Biochemist: Which surface of the target does this antibody cover?

Structural biologist: It covers a strand near the N-terminus of a bacterial ribonuclease P protein component, the loop that follows, and part of the neighbouring strands. The surface mixes basic side chains with aromatic and aliphatic ones. Every structure and outcome here comes from a prediction model, and none has been tested experimentally.

Biochemist: The target sequence is: MSVSKRIYTSSFLCFASKNKNPVSEYIISISTKVQKSAVKRNRIKRIIREALRQLLPTLPSPVDCRIFVKKDCSGKKTQDVLKELEVLKTV

The starting antibody Fv is: VH: EVQLVESGGGLVQPGGSLRLSCAASGFTFSSYLMHWVRQAPGKGLEWVASINTKVSSTSYADSVKGRFTISADTSKNTAYLQMNSLRAEDTAVYYCARGPKVVYDEDDPDYWGQGTLVTVSS VL: DIQMTQSPSSLSASVGDRVTITCRASQSIYAEFAWYQQKPGKAPKLLIYSATRLQSGVPSRFSGSRSGTDFTLTISSLQPEDFATYYCQQHFFFELTFGQGTKVEIK

Backbone model:
Amino acid sequence: MSVSKRIYTSSFLCFASKNKNPVSEYIISISTKVQKSAVKRNRIKRIIREALRQLLPTLPSPVDCRIFVKKDCSGKKTQDVLKELEVLKTV
Amino acid sequence: EVQLVESGGGLVQPGGSLRLSCAASGFTFSSYLMHWVRQAPGKGLEWVASINTKVSSTSYADSVKGRFTISADTSKNTAYLQMNSLRAEDTAVYYCARGPKVVYDEDDPDYWGQGTLVTVSS
Amino acid sequence: DIQMTQSPSSLSASVGDRVTITCRASQSIYAEFAWYQQKPGKAPKLLIYSATRLQSGVPSRFSGSRSGTDFTLTISSLQPEDFATYYCQQHFFFELTFGQGTKVEIK
Repeated sequence: MSVSKRIYTSSFLCFASKNKNPVSEYIISISTKVQKSAVKRNRIKRIIREALRQLLPTLPSPVDCRIFVKKDCSGKKTQDVLKELEVLKTV
Repeated sequence: EVQLVESGGGLVQPGGSLRLSCAASGFTFSSYLMHWVRQAPGKGLEWVASINTKVSSTSYADSVKGRFTISADTSKNTAYLQMNSLRAEDTAVYYCARGPKVVYDEDDPDYWGQGTLVTVSS
Repeated sequence: DIQMTQSPSSLSASVGDRVTITCRASQSIYAEFAWYQQKPGKAPKLLIYSATRLQSGVPSRFSGSRSGTDFTLTISSLQPEDFATYYCQQHFFFELTFGQGTKVEIK
């Protein structure tokens, strides 16, 4: 993957680059070492997807992003994750 | 002219505590991740802990989790490693290292200090 | 967990030999990878960063390459001062992982 930006937030490591597609694409990765419970890992993914659903349409152009979850954020709200990921606007 | 200077090492008994310091200069301290890496005598390099100095987010190796605390004082350009409940296997040279920028759009090379020796012995 | 499998663990070579050290990552880490040299009693010294980029002040006989998750350090013509232990290192996440090291001994 060719990357124009690498970003460390409190909960995530993000790799992002502009893409040529009409829509943004993303992959969310979370290790069992971050959270052993599949139910809670799915909750984390849901929270991140909702934050991305709100954020990605506001970007000036579509991006490909890969988001690695480094800390258990199952207790966070969608708006907290949205704030952490707003740095994607700089891609 | 990036410089990292570790201090605070010494001899300590098992179960004791020690605080290491890493004084940084030559770069914008609050823009970078900082790491502690150790090397036991005759052994390889082992990561210990990392801090995102901008948001004070921390990560630890399993071997030290719960016993060691990494912190930073951006006003002093200094990272710290508080080591509690020390064990013989914590005996090592401890290096601090500057990692990548926390929000970055170009590569920077890493820099390492010269290390400080911690000996945990009866 | 990203594991770095470094090989060989040691080697002996003559001055002038071409030396190759390899490191394999257990998953994709892109170019978030470095090679370090360490001489006895000294701190590790960065040789190669971003998998292929030579650090300032490092002799041009050192080079790094990447193919997928396989990383290679090459010394094109080994010199007496190259006696050292070499470590690969990934920094894809905040966590760092080092290879076990390769001790290069001069015959």

How do we refer to the residues?

Structural biologist: H: marks the antibody's heavy chain and L: its light chain, each numbered sequentially. Residues without a prefix belong to the target, so L13 is a target leucine. Each variant is built on the best design so far and compared with it.

Biochemist: What does H:Y104T, in CDR-H3, do?

Structural biologist: Predicted affinity increases, and the substitution is carried forward. The tyrosine lies against R6 and makes a main-chain hydrogen bond with it, and threonine does both too. Elsewhere, L:E95 gains a salt bridge with K33. The ring seems dispensable, and a β-branched residue may suit this strand-like pairing, though the local contacts alone don't explain the gain.

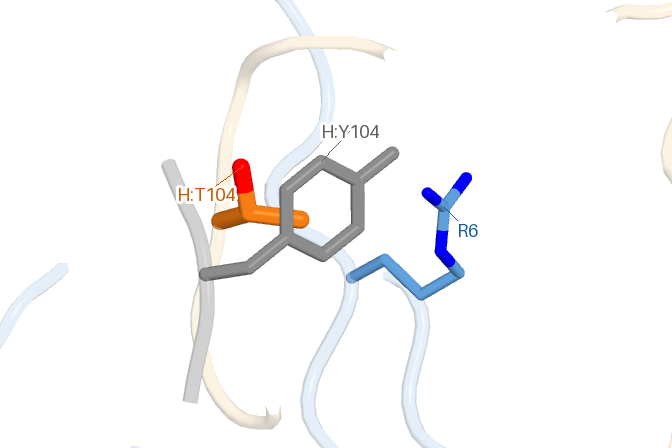
H:Y104T beside R6, with the old side chain in gray, the new one in orange and the target's residues in blue. Throughout, dashed lines are the polar contacts of just the one model drawn; the text counts only contacts that most of the models share.

Biochemist: And L:F92N, in CDR-L3?

Structural biologist: The variant is far inferior by the score, so H:Y104T alone remains the best design so far. L:F92 rests on a hydrophobic patch formed by L13, F15 and F68. With asparagine, the model cannot place the antibody reliably. A small polar amide is presumably a poor cover for those nonpolar side chains.

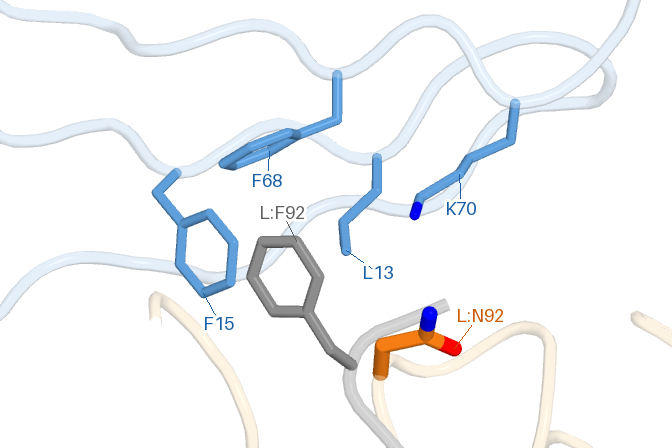
L:F92N with the target's L13, F15, F68 and K70.

Biochemist: What about reversing a charge in CDR-H3 with H:E106K?

Structural biologist: Predicted affinity is essentially unchanged, and the substitution is not kept. The glutamate only grazes R6, and the lysine has no consistent partner on the target. H:V103 loses its packing on K5, and H:T104 its packing on R6, without evident cost. Charge probably matters little at such a peripheral position.

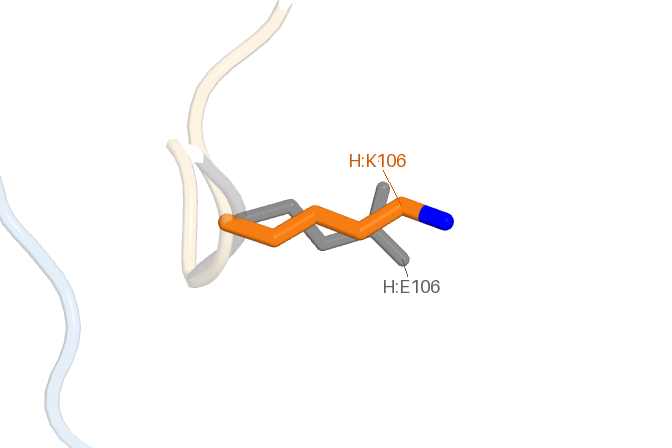
H:E106K, with no target residue near enough to be drawn.

Biochemist: How does H:N52F, in CDR-H2, fare?

Structural biologist: By the model, it is much less likely to bind, and the asparagine stays. H:N52 hydrogen-bonds to the backbone of Y8, whereas the variant has no dependable binding mode. A phenyl ring cannot make that bond, and it may also be too bulky so close to the target's main chain.

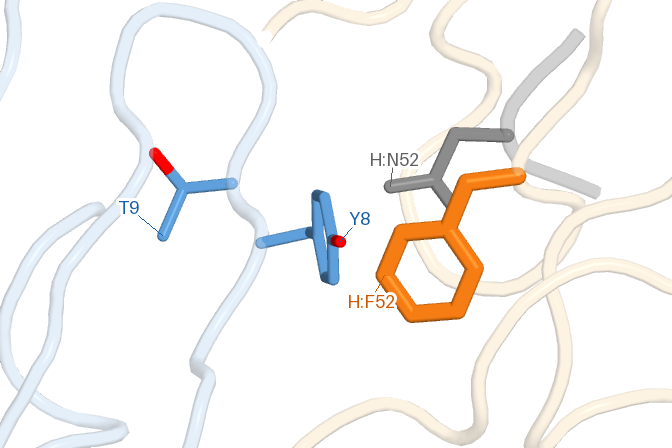
H:N52F next to the target's Y8 and T9.

Biochemist: What happens with H:L33W, in CDR-H1?

Structural biologist: Predicted affinity decreases sharply, so we keep the leucine. It packs against Y8, and with tryptophan the arrangement of the complex becomes uncertain. Both residues are hydrophobic, so I suspect size: the space beside Y8 may take a leucine but not an indole.

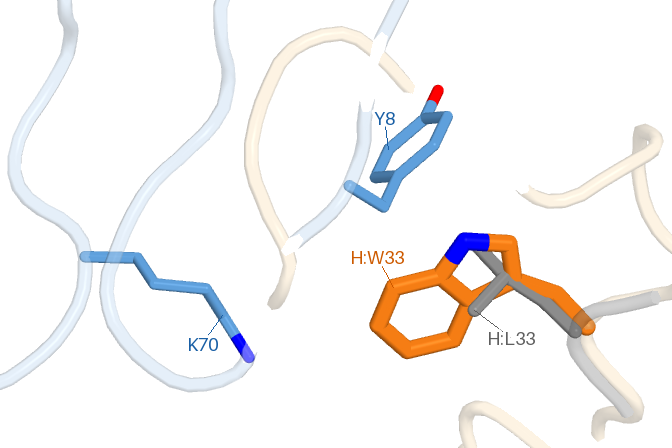
H:L33W, overlaid on the earlier design's pose, with the target's Y8 and K70.

Biochemist: And H:S59A, in CDR-H2?

Structural biologist: That variant is far inferior by the score and is dropped. The serine makes only glancing contact with K70 and K71, yet with alanine the model finds no convincing placement. The hydroxyl might support the antibody's own structure or suit these polar surroundings, but the contacts don't account for so large an effect.

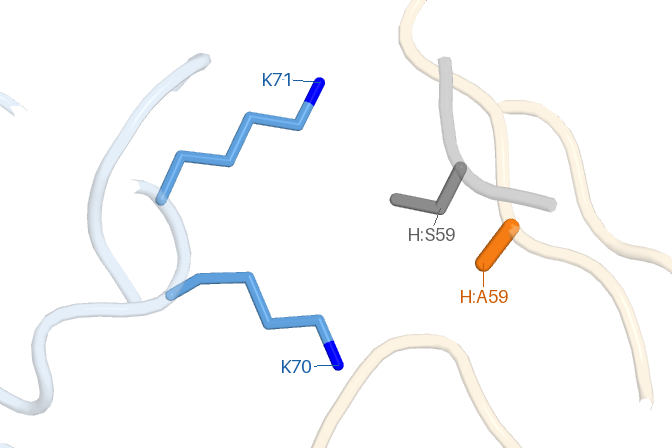
H:S59A near the target's K70 and K71.

Biochemist: What about H:S57G in CDR-H2 together with H:V102A in CDR-H3?

Structural biologist: The pair makes binding much less likely, by the model, and neither is kept. H:S57 sits against S10 and hydrogen-bonds to its backbone, while H:V102 pairs with Y8, main chain to main chain. The variant has no well-defined pose. Glycine removes the serine's hydroxyl, and alanine favors an extended backbone less than valine does. Either could matter, and this variant cannot separate them.

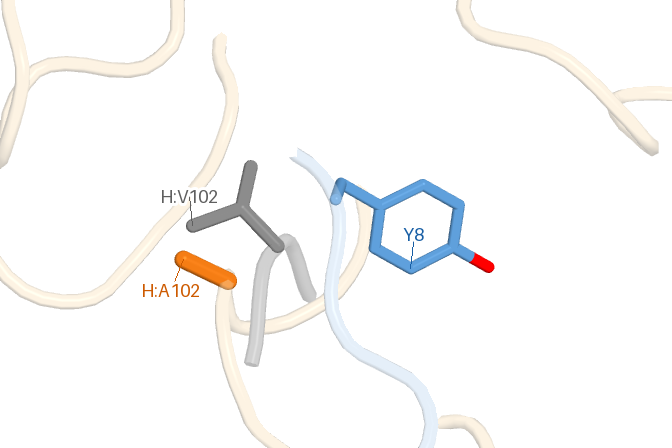
H:V102A beside the target's Y8.

Biochemist: And H:S57N combined with L:F94L, in CDR-L3?

Structural biologist: Predicted affinity decreases, and the best design so far stands. Before the substitutions, H:S57 contacts S10 and L:F94 lies against Y8 and K70. Afterwards, the model is unsure where the antibody sits. Asparagine may fit poorly against the target's loop, or branched leucine poorly where the flat ring was, but neither can be singled out.

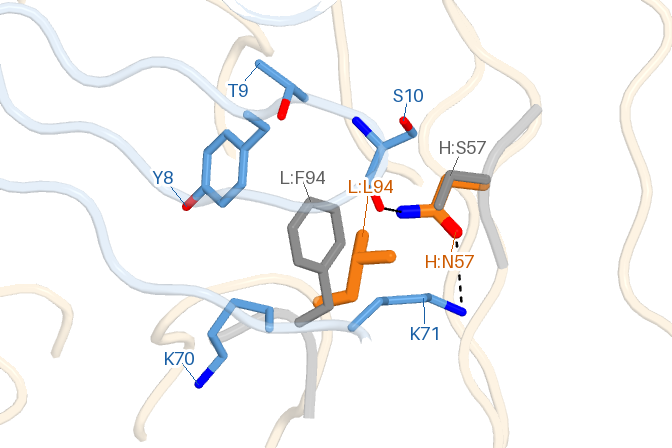
H:S57N and L:F94L with the target's Y8, T9, S10, K70 and K71.

Biochemist: How does H:T104E do alongside L:E32W, in CDR-L1?

Structural biologist: This variant is inferior by the score and is set aside. H:E104 keeps the threonine's backbone bond and packing with R6 and adds a salt bridge to it. L:W32 still lies against R6 and F15 but gives up the glutamate's salt bridge to R6.

Nearby, H:P100 gains packing on R6, the backbone of L:H91 bonds to R6, and H:D105 pairs with K5. However, L:D1 and L:E95 lose their contacts with K33, and L:F92 comes off L13. The light chain's losses may outweigh the gains around R6, though I can't assign that to either substitution.

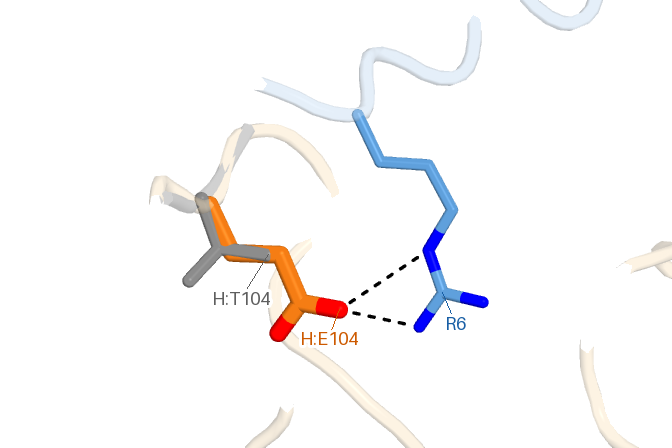
H:T104E beside the target's R6.

Biochemist: What does H:V103K do in CDR-H3?

Structural biologist: It causes a large decrease in predicted affinity, so valine stays. H:V103 nestles against K5 and I7, and the lysine variant yields no trustworthy complex. Lysine replaces a compact hydrophobic group with a long chain and brings positive charge close to K5, and both plausibly hurt.

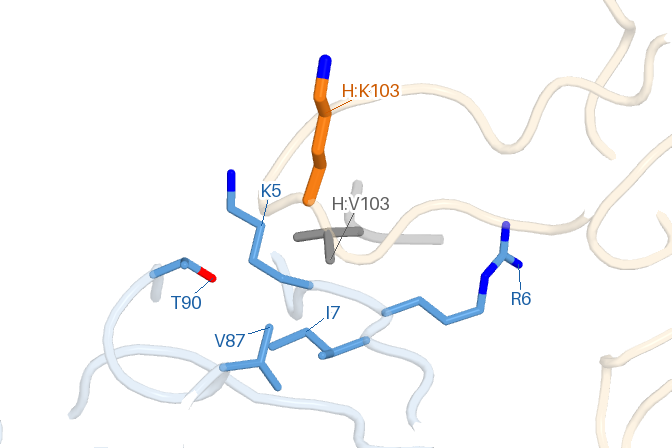
H:V103K with the target's K5, R6, I7, V87 and T90.

Biochemist: And H:V102A together with H:T104Y?

Structural biologist: By the model, this variant is far less likely to bind, and it is discarded. H:V102 and H:T104 make main-chain hydrogen bonds with Y8 and R6 respectively, and the variant has no settled pose. Restoring the tyrosine makes this simply the starting design plus H:V102A. Since the starting design does have a defined interface, the alanine is implicated. Valine's side chain may hold the loop in the shape that backbone pairing needs.

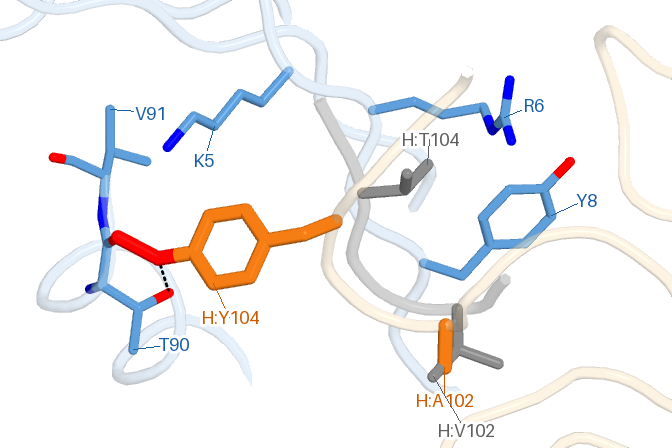
H:T104Y and H:V102A with the target's K5, R6, Y8, T90 and V91.

Biochemist: What about L:F92R?

Structural biologist: Predicted affinity decreases steeply, and phenylalanine is retained. Its packing on L13, F15 and F68 gives way to an unresolved binding mode. Arginine is large, so bulk alone isn't enough. Taken with the asparagine variant, this suggests that the patch needs a hydrophobic partner.

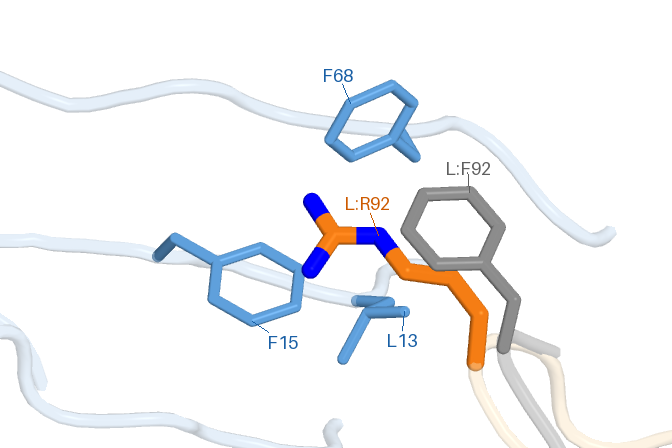
L:F92R, overlaid on the earlier design's pose, with the target's L13, F15 and F68.

Biochemist: What happens with L:F94G?

Structural biologist: It is far superior by the score and joins H:Y104T in the best design so far. The phenylalanine packs against Y8 and K70, whereas glycine just brushes Y8. But the backbones of L:H91 and L:F92 now hydrogen-bond to Y8, and that of H:K101 to R6. In exchange, H:S57 loses its bond to S10, H:T58 its bond to K71, and H:V103 its packing on K5.

My reading is that glycine's small size and backbone freedom let CDR-L3 settle around Y8, which is worth more than the contacts given up.

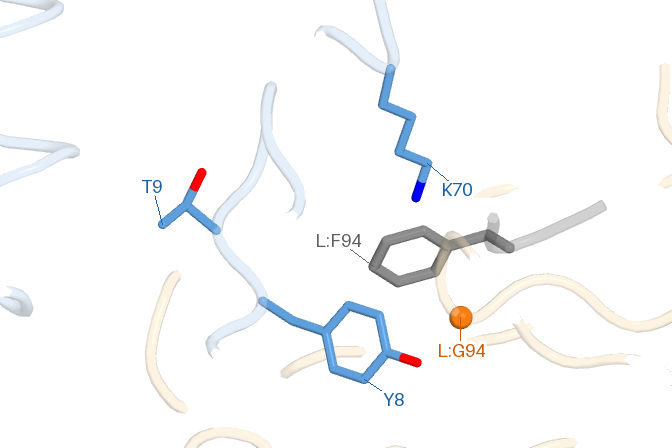
L:F94G with the target's Y8, T9 and K70.

Biochemist: And H:D110T in CDR-H3, combined with L:E32Q?

Structural biologist: Predicted affinity increases, and both substitutions are carried forward. Neither aspartate nor threonine at H:110 has a persistent target contact. L:E32 packs against R6 and forms a salt bridge with it, while the glutamine only lightly touches R6, Y8 and F15. L:E95 also loses its packing on K70. These contacts don't explain the improvement, and either substitution could be responsible. The design can evidently do without that salt bridge.

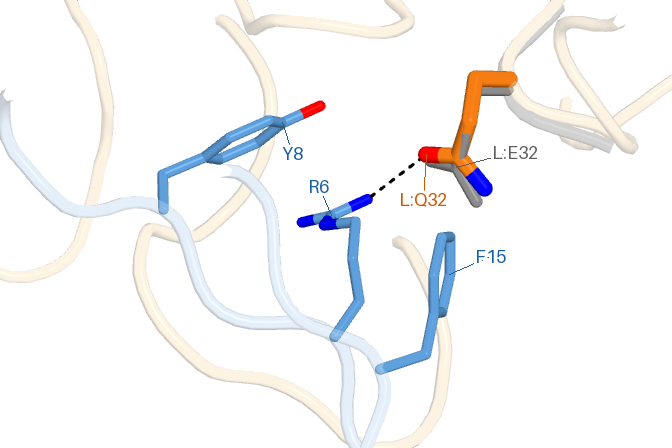
L:E32Q with the target's R6, Y8 and F15.

Biochemist: What about shortening that side chain with L:Q32N?

Structural biologist: The model rates it less likely to bind, so glutamine stays. Asparagine replaces the light contacts with R6, Y8 and F15 by a hydrogen bond to R6, and L:F92 gains packing on F15. Those additions don't explain a decline. Perhaps glutamine's extra reach fits better among the three target residues.

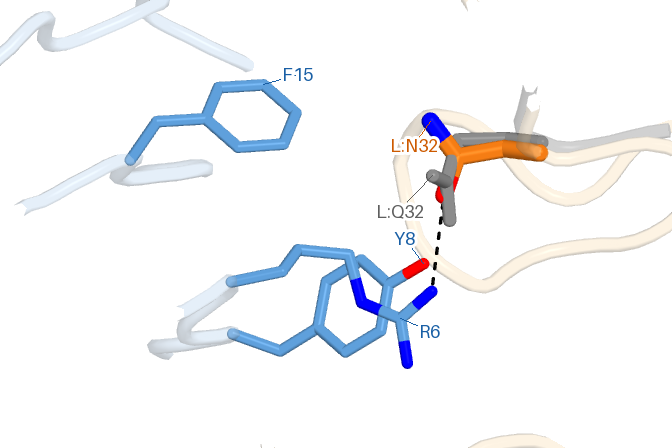
L:Q32N with the target's R6, Y8 and F15.

Biochemist: How do H:V103E and H:D107W, both in CDR-H3, fare together?

Structural biologist: The variant is far inferior by the score, and neither substitution is kept. In the best design so far, H:V103 packs against K5 and I7, and H:D107 forms a salt bridge with R6. With both replaced, no reliable pose emerges. Glutamate puts a charge beside the nonpolar I7, as lysine does, and tryptophan cannot form the salt bridge. Either or both could cause the drop.

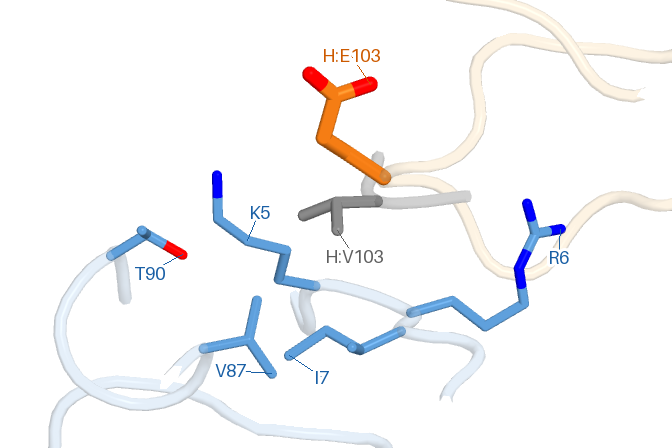
H:V103E, overlaid on the earlier design's pose, with the target's K5, R6, I7, V87 and T90.

Biochemist: And L:G94S?

Structural biologist: Predicted affinity decreases greatly, and glycine is retained. Where glycine only skims Y8, serine makes a hydrogen bond to K70, but the neighbouring L:E95 loses its salt bridge to that lysine. Serine may compete for K70 or restrict the loop's backbone. Since glycine also outperforms phenylalanine, this position appears best without a side chain.

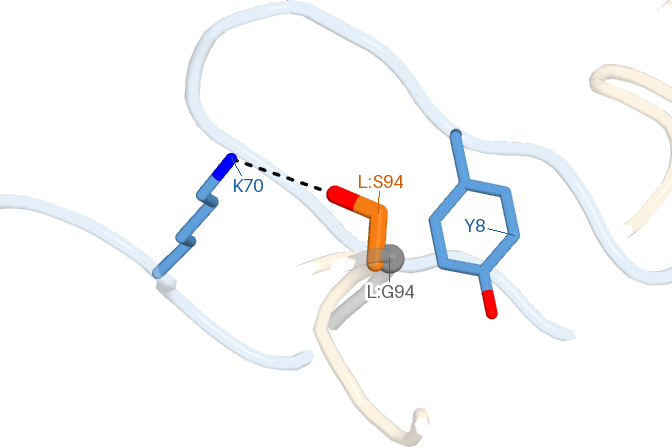
L:G94S with the target's Y8 and K70.

Biochemist: Which design is best overall?

Structural biologist: The one carrying H:Y104T, H:D110T, L:E32Q and L:F94G. It is far superior to the starting design by the score, and its interface is predicted with confidence.

Its sequence is: VH: EVQLVESGGGLVQPGGSLRLSCAASGFTFSSYLMHWVRQAPGKGLEWVASINTKVSSTSYADSVKGRFTISADTSKNTAYLQMNSLRAEDTAVYYCARGPKVVTDEDDPTYWGQGTLVTVSS VL: DIQMTQSPSSLSASVGDRVTITCRASQSIYAQFAWYQQKPGKAPKLLIYSATRLQSGVPSRFSGSRSGTDFTLTISSLQPEDFATYYCQQHFFGELTFGQGTKVEIK

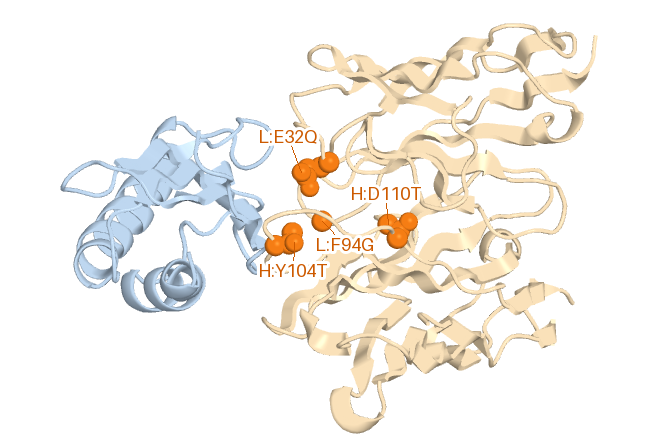
The whole final complex, with the target in pale blue, the antibody in pale orange and the side chains that differ from the start as orange spheres.

Biochemist: So what does this target want from a binder?

Structural biologist: The predictions favor a CDR-H3 that runs along the strand from K5 to Y8, with backbone hydrogen bonds from H:K101 and H:T104 to R6 and from H:V102 to Y8. β-branched residues suit H:102 to H:104, with valine at H:103 covering K5 and I7. Around Y8, they favor leucine at H:33, asparagine at H:52 and glycine at L:94, which appears to let the CDR-L3 backbone reach the tyrosine.

Aromatic rings cover the hydrophobic patch: L:F92 and L:F93 on L13 and F68, and L:Y30 on F15. Acidic residues meet the surrounding charges, with H:D105 at K5, H:D107 at R6 and L:E95 at K70, although of the single substitutions none tests those pairs directly. Glutamine is preferred to asparagine at L:32, and serine to alanine at H:59.

The predictions disfavor polar or charged replacements for L:F92, lysine at H:103, alanine at H:102, and added bulk at H:33, H:52 or L:94. They also warn against judging a substitution by a new hydrogen bond or salt bridge, since several variants gain one and still have lower predicted affinity.